# Changing a minibinder against a Pseudomonas LmbE family protein

The target is an LmbE family protein from Pseudomonas.

Target sequence: MFLDERPILVLAPHTDDGELGCGATISKLTSLGHQVHYVAFCSCDESLPKEFEPGSLRRELLDATEVLGIPADNVTVHNFTVRKLSYSRQDVLEELVRLNRNLNPQLVFCPTVDDLHQDHAVIAQEALRAFKTKTVLGYEIPWNNIEFHANYLVTVTERDLETKIAALRMYTSQKHRPYFSERFLRAHAHSRGVTIGAEYAEAFTLYRAVY

Starting binder sequence: GDDDDDALQVYIIFTSPRLKSRFRLVITIDAKGDASVEVRADDDDDDDEALAALRRLAEAILENFERRNS

In silico complex, binder last:
């Protein structure tokens, strides 16, 4: 990972995707002093249990990203419609081109292109188009991935993983989902770590490396 | 202290198409920001051409990192 002073960009089709896919890596990067920006494309009010008010996921995202060390000023939440990003593909591309121009990021995280969720696929595909001269890593969302090419692994510490878990706990409206459990999050990170002789790791697909 | 915070380690996995052998490039950045890159073969069967190419890549990576941090 060949990092300088330029920003790092995390693309999340929905709220929580970036934390689920690369939360421990984000924590490590911010703890090392890197400037991370987080962009969520859908605010996802449709995913809220009925007892939660509209906007709860946006507030939970801001709490989670703060735990990861991302200032609120570096978080953007757009209002694209969940499951309909494919109908807005050109608008998504134009926003990503704008982000590339305005942030000039050194590193971009997006979902793997092989993600079965249609919104994830749109973000991944358009990110590869928009960030042609940048390092691009695809994160996994295991319950959306039949195939995932884990060819880029970042070792993460117990502290990094605890920070990811703490960030995901801010999503009180989503605590019913099994993949928010500490047991799952630790097991997944451990299973990736074992493949490289580490206790914990987060895995990515490397689409482009610029050095 | 938090000793686990002292290093960033990244493993990049390559597969040799000729021998189906796996190689890894291990990048470490310590708490001071000093970088090292190591090439490891995962299997007993070595592809000398792939290994040499990865070592050239590792040298280029370190030269570029040092240039950006000079």
């Amino acid at each position: 990972m060949f990092l300088d002073e330029r920003p790092i960009l995390v693309l999340a089709p929905h709220t929580d995707d970036g934390e689920l896919g690369c939360g421990a890596t984000i924590s490590k990067l911010t703890s090392l002093g890197h400037q991370v920006h987080y962009v969520a494309f859908c605010s996802c009010d449709e995913s809220l249990p009925k007892e939660f008010e509209p906007g709860s996921l946006r507030r939970e995202l801001l709490d989670a990203t703060e735990v990861l060390g991302i200032p609120a000023d570096n978080v953007t939440v757009h209002n694209f419609t969940v499951r309909k990003l494919s109908y807005s593909r050109q608008d998504v591309l134009e926003e990503l081109v704008r982000l590339n121009r305005n942030l000039n990021p050194q590193l971009v995280f997006c979902p793997t292109v092989d993600d079965l969720h249609q919104d994830h696929a749109v973000i991944a595909q358009e990110a590869l188009r928009a960030f042609k001269t940048k390092t691009v890593l695809g994160y996994e969302i295991p319950w959306n991935n039949i195939e995932f090419h884990a060819n880029y692994l970042v070792t993460v510490t117990e502290r990094d993983l605890e920070t990811k878990i703490a960030a995901l706990r801010m999503y009180t409206s989503q605590k019913h989902r099994p993949y928010f459990s500490e047991r799952f999050l630790r097991a997944h990170a451990h299973s990736r770590g074992v493949t490289i002789g580490a206790e914990y790791a987060e895995a990515f697909t490397l689409y482009r490396a610029v050095y | 202290g938090d000793d686990d915070d002292d290093a960033l380690q990244v493993y990049i996995i390559f597969t040799s198409p000729r021998l189906k052998s796996r190689f890894r490039l291990v990048i470490t950045i310590d708490a001071k920001g000093d970088a090292s890159v190591e090439v490891r073969a995962d299997d007993d069967d070595d592809d000398d051409e792939a290994l040499a190419a990865l070592r050239r890549l590792a040298e280029a990576i370190l030269e570029n990192f040092e240039r950006r941090n000079s």

Every structure and binding outcome here is predicted by computation, not measured.

## Asp4 to Asn, Tyr11 to Asp

The starting binder, our first working design, receives asparagine in place of Asp4 and aspartate in place of Tyr11. Loop residue Asp4 rests on the target's Thr157. Tyr11, in the binder's first strand, pairs backbones with the target's Leu153 and lies against Thr155 and Ile196.

Predicted binding deteriorates sharply, and no reliable complex emerges. A charge beside the greasy Ile196 is a plausible cause, though the two changes cannot be separated.

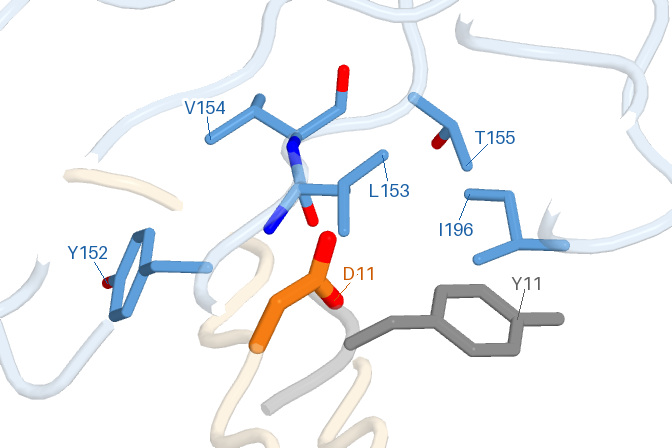
Aspartate in place of Tyr11, overlaid on the earlier pose near Leu153, Thr155 and Ile196, with the old side chain gray, the new one orange and target residues blue. Dashes in these pictures mark polar contacts in a single prediction; a bond that most other predictions lack is treated as absent in the text.

## Gln9 to Met, Ile13 to Thr

This mutant has methionine in place of Gln9 and threonine in place of Ile13. These strand residues pair with and pack against the target's Thr155 and Asn151, respectively.

With these changes, binding would probably be badly compromised. The placement becomes uncertain. Side chains cannot supply backbone pairing directly, but losing polarity at 9 or greasy bulk at 13 may unsettle it.

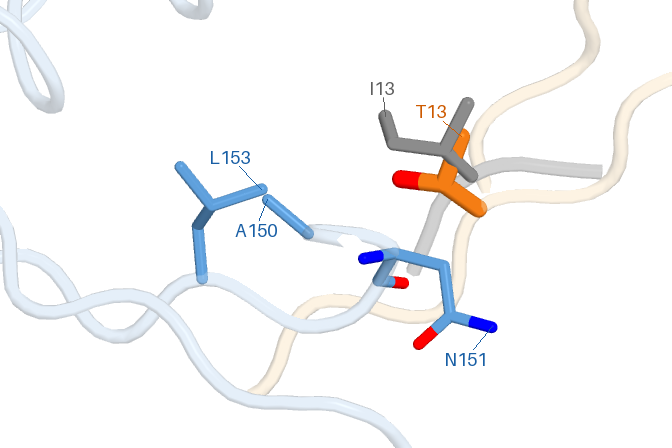
Threonine in place of Ile13, overlaid on the earlier pose by the target's Asn151 and Leu153.

## Ala7 to Glu, Gln9 to Arg

Here we have glutamate in place of Ala7, whose loop backbone hydrogen-bonds to the target's Lys28, and arginine in place of Gln9, the partner of the target's Thr155.

When these are introduced, predicted binding improves, and this becomes the working design. Both positions keep their contacts, while the binder's Asp4 and Asp5 gain backbone hydrogen bonds to the target's Lys28 and Arg159. A better-seated loop may explain the gain.

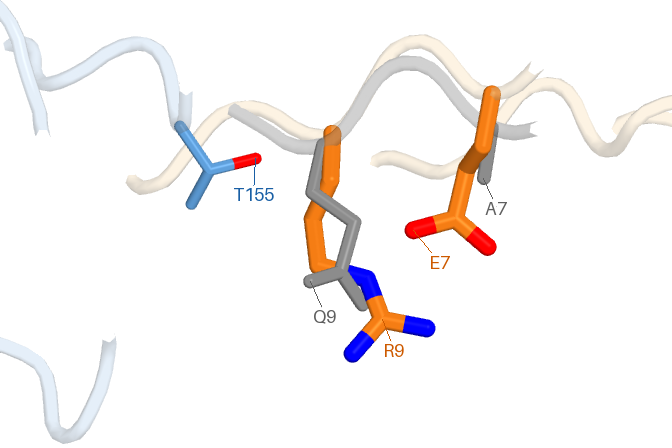
Arginine in place of Gln9 and glutamate in place of Ala7, with the target's Thr155.

## Asp4 to Asn, Arg9 to Leu, Tyr11 to Leu

The changes are asparagine in place of Asp4 and leucine in place of both Arg9 and Tyr11. These residues engage the target's Lys28, Thr155 and Leu153, respectively, through their backbones.

Prediction places this mutant far below the working design, with no dependable pose. Greasiness alone may not replace the tyrosine's broad ring, but any of the three changes could be responsible.

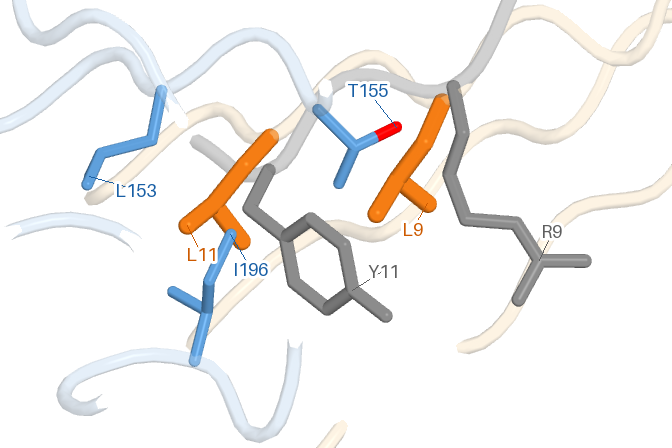
Leucines in place of Arg9 and Tyr11, overlaid on the earlier pose by the target's Leu153, Thr155 and Ile196.

## Val37 to Ile, Ile61 to Tyr

This mutant carries isoleucine in place of Val37, in the third strand, and tyrosine in place of Ile61, in the helix. Both old residues touch the target's Phe2, and Ile61 also meets Tyr211.

Modelled binding deteriorates. Those contacts survive, so the larger side chains may simply fit less comfortably. The binder's Asp5 also comes near the target's like-charged Asp160.

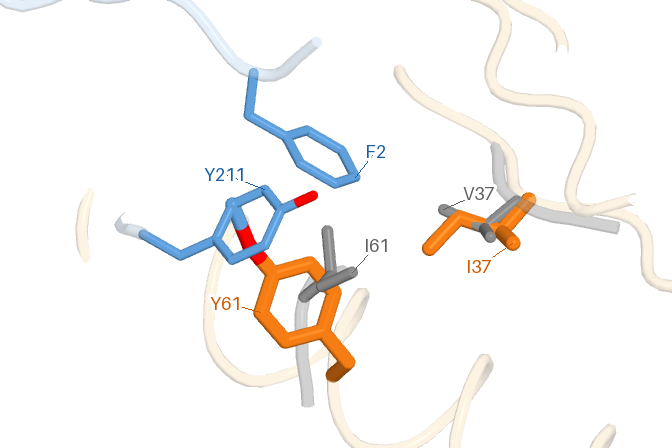
Tyrosine in place of Ile61 and isoleucine in place of Val37, with the target's Phe2 and Tyr211.

## Arg9 to Leu, Ile27 to Val

Now leucine stands in place of Arg9, opposite the target's Thr155, and valine in place of Ile27, a second-strand residue against the target's Phe2.

Binding would probably suffer greatly, and no trustworthy complex forms. Nonpolar residues at 9 keep accompanying large losses, although trimming Ile27 could also matter.

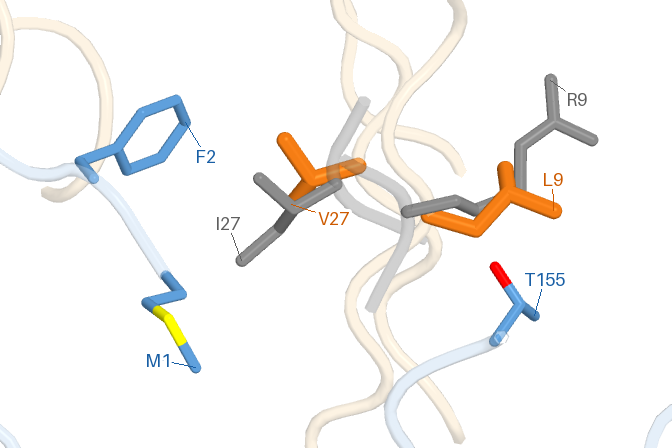
Leucine in place of Arg9 and valine in place of Ile27, overlaid on the earlier pose by the target's Met1, Phe2 and Thr155.

## Asp3 to Val, Ile13 to Leu

This pair is valine in place of Asp3, a loop residue without lasting contact, and leucine in place of Ile13, which pairs with the target's Asn151.

Once they are introduced, computed binding improves, and both are carried forward. Leu13 keeps the pairing and also reaches the target's Leu153. Val3 settles on the target's Thr155 as Arg9 and Tyr11 stop packing there, and the binder's first two residues hydrogen-bond to the target's Gly197 and Glu199. The added nonpolar contact probably helps, but neither change earns sole credit.

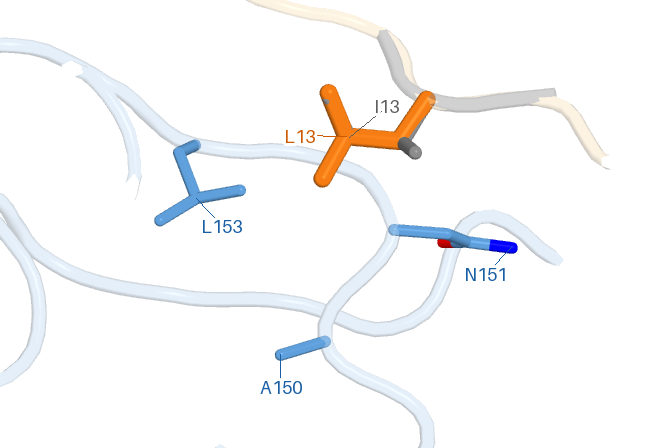
Leucine in place of Ile13, with the target's Ala150, Asn151 and Leu153.

## Asp6 to Ser, Val10 to Thr, Ala60 to Gly

We put serine in place of Asp6, threonine in place of Val10 and glycine in place of Ala60. Asp6 and Ala60 only graze the target's Leu32 and Tyr211, while Val10 lies against its Met1 and Tyr152.

The mutant is predicted to fall below the working design. Thr10 adds a hydrogen bond to the target's Met1 backbone, but the binder's Leu57, Gly60 and Asn64 are all off Tyr211. Glycine may loosen the helix, and a hydroxyl may suit the greasy site at 10 poorly.

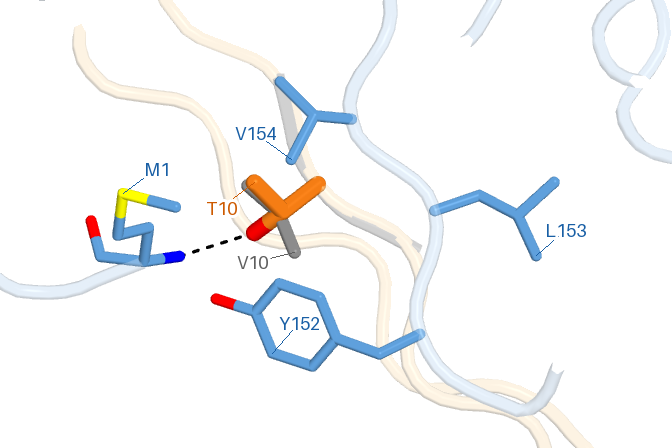
Threonine in place of Val10, with the target's Met1, Tyr152 and Val154.

## Asp45 to Asn, Asn64 to Lys

This mutant has asparagine in place of Asp45, in a loop making no steady contact, and lysine in place of Asn64, which touches the target's Tyr211.

Predicted binding remains comparable, and the working design stays. Lys64 adds a hydrogen bond to Tyr211's backbone, perhaps worth little because water competes for such bonds.

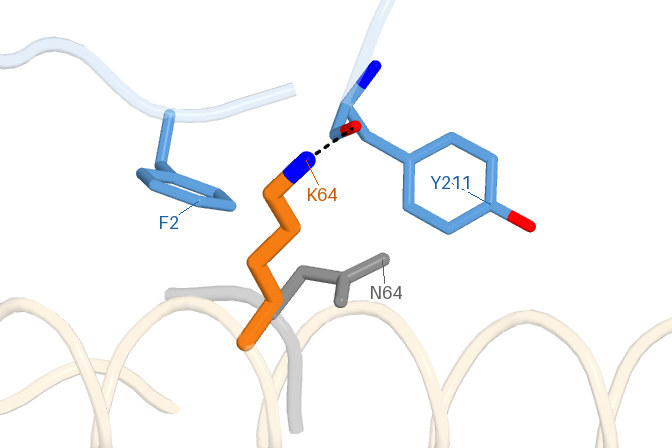
Lysine in place of Asn64, with the target's Phe2 and Tyr211.

## Asp5 to Gln, Asn64 to Tyr

Next come glutamine in place of Asp5 and tyrosine in place of Asn64. Asp5 forms a salt bridge with the target's Arg159 and hydrogen-bonds to Thr157, while Asn64 rests on the target's Tyr211.

Binding would probably be compromised. Tyr64 keeps its contact, and Gln5 finds new hydrogen bonds to the target's Ser31 and Asp160 but abandons Arg159. The lost charge pair is the likelier cause.

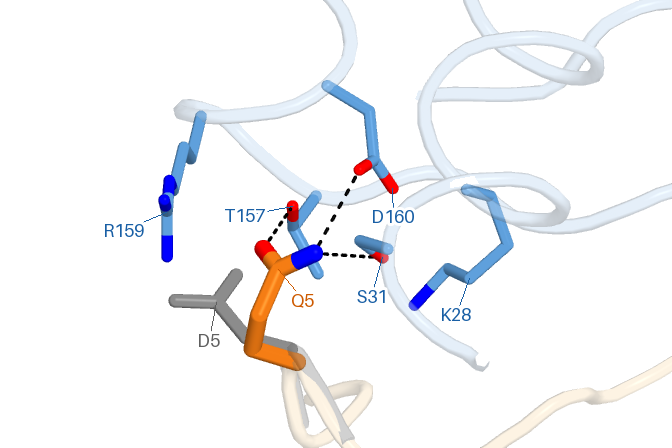
Glutamine in place of Asp5, with the target's Ser31, Thr157, Arg159 and Asp160.

## Leu8 to Val, Tyr11 to Leu

The first strand takes valine in place of Leu8 and leucine in place of Tyr11, which cover the target's Met1 and Ile196, respectively.

With these introduced, expected binding weakens drastically and the pose is unresolved. Both side chains shrink, which may leave the nonpolar surface poorly covered.

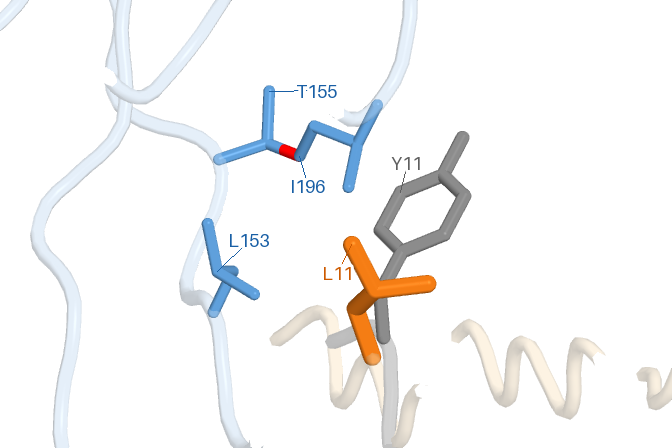
Leucine in place of Tyr11, overlaid on the earlier pose by the target's Leu153, Thr155 and Ile196.

## Ile27 to Met, Ile61 to Met

Methionine goes in place of both Ile27 and Ile61. Each touches the target's Phe2, and Ile61 also touches Tyr211.

Prediction puts the mutant level with the working design, which is retained. Met27 adds the target's Met1, and Met61 leaves Phe2 as the binder's Leu62 takes it up. This patch seems to accommodate flexible, greasy side chains.

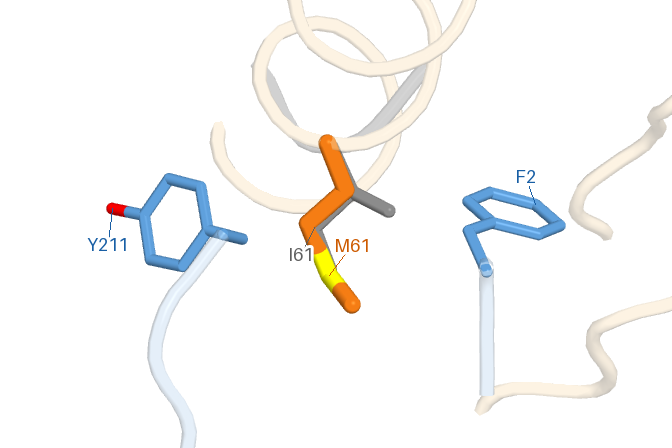
Methionine in place of Ile61, with the target's Phe2 and Tyr211.

## Leu13 to Tyr, Ile61 to Met

Here tyrosine is in place of Leu13, which packs against the target's Asn151 and Leu153, and methionine is in place of Ile61, beside the target's Phe2 and Tyr211.

Computed binding deteriorates severely, leaving no credible pose. Since Met61 is tolerated in the previous mutant, suspicion falls on Tyr13, whose ring may be too bulky.

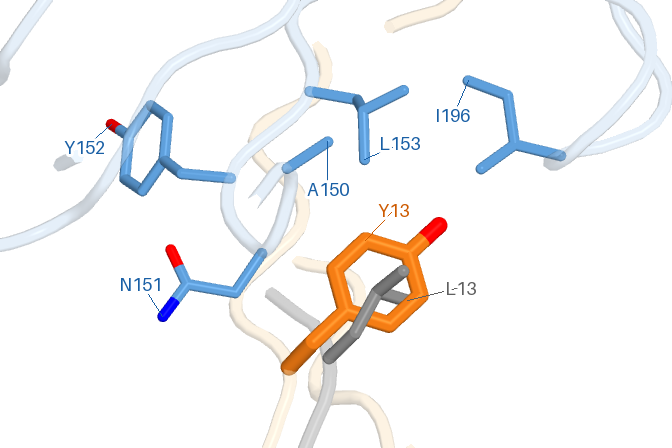
Tyrosine in place of Leu13, overlaid on the earlier pose by the target's Asn151, Leu153 and Ile196.

## Glu7 to Ile, Arg9 to Asp

This mutant has isoleucine in place of Glu7 and aspartate in place of Arg9, whose backbones bond to the target's Lys28 and Thr155.

Binding would probably be greatly impaired, and the binder finds no convincing position. Aspartate is a poor strand former and could disturb the pairing, though Ile7 may contribute.

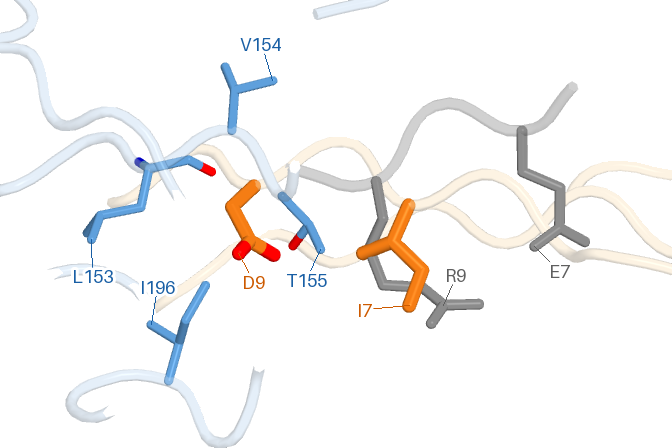
Aspartate in place of Arg9 and isoleucine in place of Glu7, overlaid on the earlier pose by the target's Val154 and Thr155.

## Arg9 to Asp, Tyr11 to Leu, Ile12 to Tyr

The strand receives aspartate in place of Arg9, leucine in place of Tyr11 and tyrosine in place of Ile12. The old residues meet the target's Thr155, Leu153 and Tyr152, respectively.

When all three are introduced, predicted binding weakens sharply, without a reliable complex. Asp9 and Leu11 already feature in large losses, so we learn little about Tyr12.

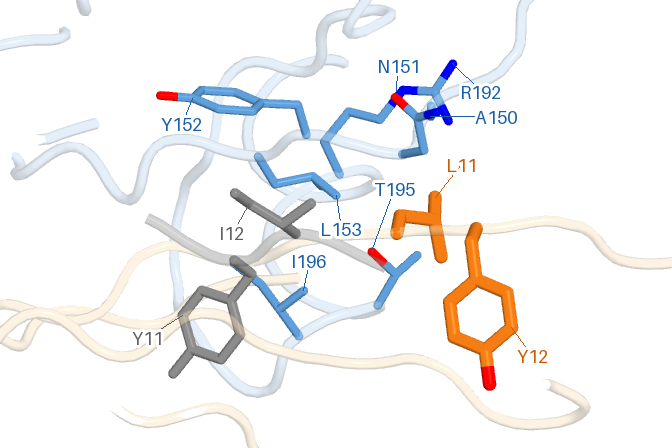
Leucine in place of Tyr11 and tyrosine in place of Ile12, overlaid on the earlier pose by the target's Tyr152, Leu153 and Ile196.

## Val3 to Phe, Asp4 to Gln, Ala35 to Met

We now have phenylalanine in place of Val3, glutamine in place of Asp4 and methionine in place of Ala35. The old residues contact the target's Thr155, Lys28 and Phe2, respectively.

Prediction places this mutant above the working design, which it replaces. Gln4 keeps the backbone bond to Lys28, Phe3 makes no lasting contact, and Met35 only brushes the target's Leu3. The binder's Leu8 and Val10 now pack against Phe2, while its first two residues lose their hydrogen bonds. Repacking of the target's N-terminus may help, but the contacts give no clear explanation.

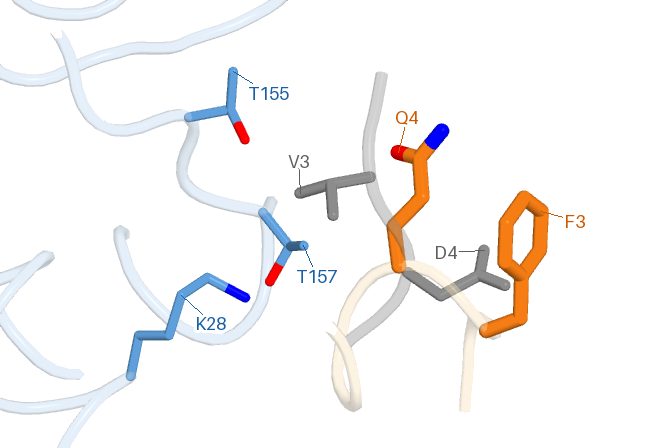
Glutamine in place of Asp4 and phenylalanine in place of Val3, with the target's Lys28, Thr155 and Thr157.

## Tyr11 to Leu, Arg24 to Asn

The changes are leucine in place of Tyr11, which lies on the target's Thr155 and Ile196, and asparagine in place of Arg24, which skims the target's Thr195 and Ile196.

Modelled binding deteriorates greatly, and the placement is uncertain. With Arg24 so lightly involved, the missing tyrosine is the stronger suspect.

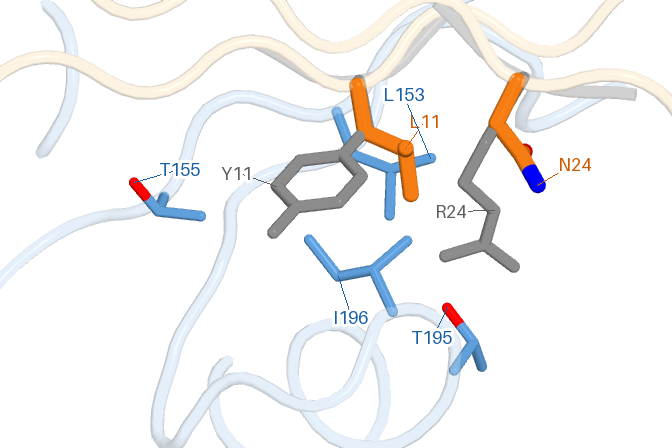
Leucine in place of Tyr11 and asparagine in place of Arg24, overlaid on the earlier pose by the target's Thr155, Thr195 and Ile196.

## Arg9 to Lys, Tyr11 to Phe, Leu13 to Asn

This mutant has lysine in place of Arg9, phenylalanine in place of Tyr11 and asparagine in place of Leu13. These positions pair with the target's Thr155, Leu153 and Asn151.

Binding would probably be much worse. All three backbone pairings persist, and Lys9 and Phe11 preserve the old contacts, but Asn13 no longer packs against Asn151 or Leu153. That loss is the likeliest reason, though the conservative changes are not cleared.

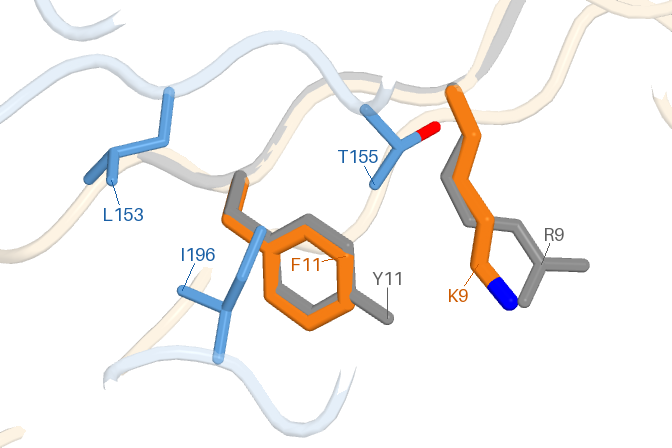
Phenylalanine in place of Tyr11 and lysine in place of Arg9, with the target's Leu153, Thr155 and Ile196.

## The resulting design

The best design carries Phe3, Gln4, Glu7, Arg9, Leu13 and Met35. It has a confidently modelled interface and is predicted to bind far better than the start.

Final sequence: GDFQDDELRVYILFTSPRLKSRFRLVITIDAKGDMSVEVRADDDDDDDEALAALRRLAEAILENFERRNS

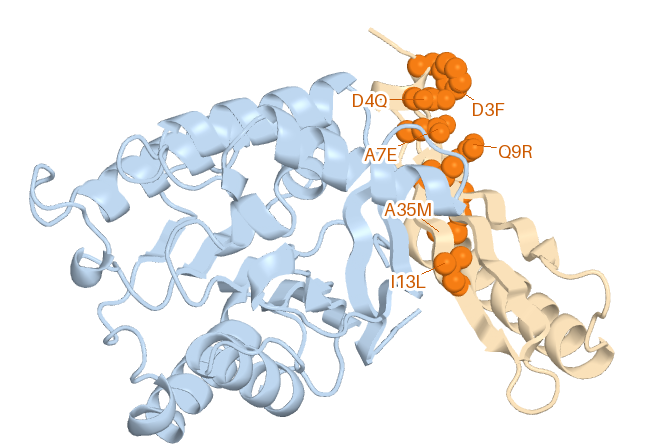
The final complex, with the target pale blue, the binder pale orange and side chains that differ from the start as orange spheres.

## What this target wants

The predictions favor a binder strand whose positions 9, 11 and 13 pair with the target's Thr155, Leu153 and Asn151. They prefer arginine or glutamine at 9, tyrosine at 11 over the target's Ile196, and leucine or isoleucine at 13. Nonpolar binder residues at 8, 10, 12 and 27 cover the target's Met1, Phe2 and Tyr152, while those at 57, 60 and 61 meet Tyr211. In the binder's loop, Asp5 pairs with the target's Arg159, and backbone bonds hold Lys28.

Every mutant changes several residues, so individual warnings are inferences. The predictions argue most strongly against replacing Tyr11, putting a nonpolar or acidic residue at 9, or putting a small polar residue or tyrosine at 13. More tentatively, they disfavor removing the charge at 5, glycine at 60 and tyrosine at 61.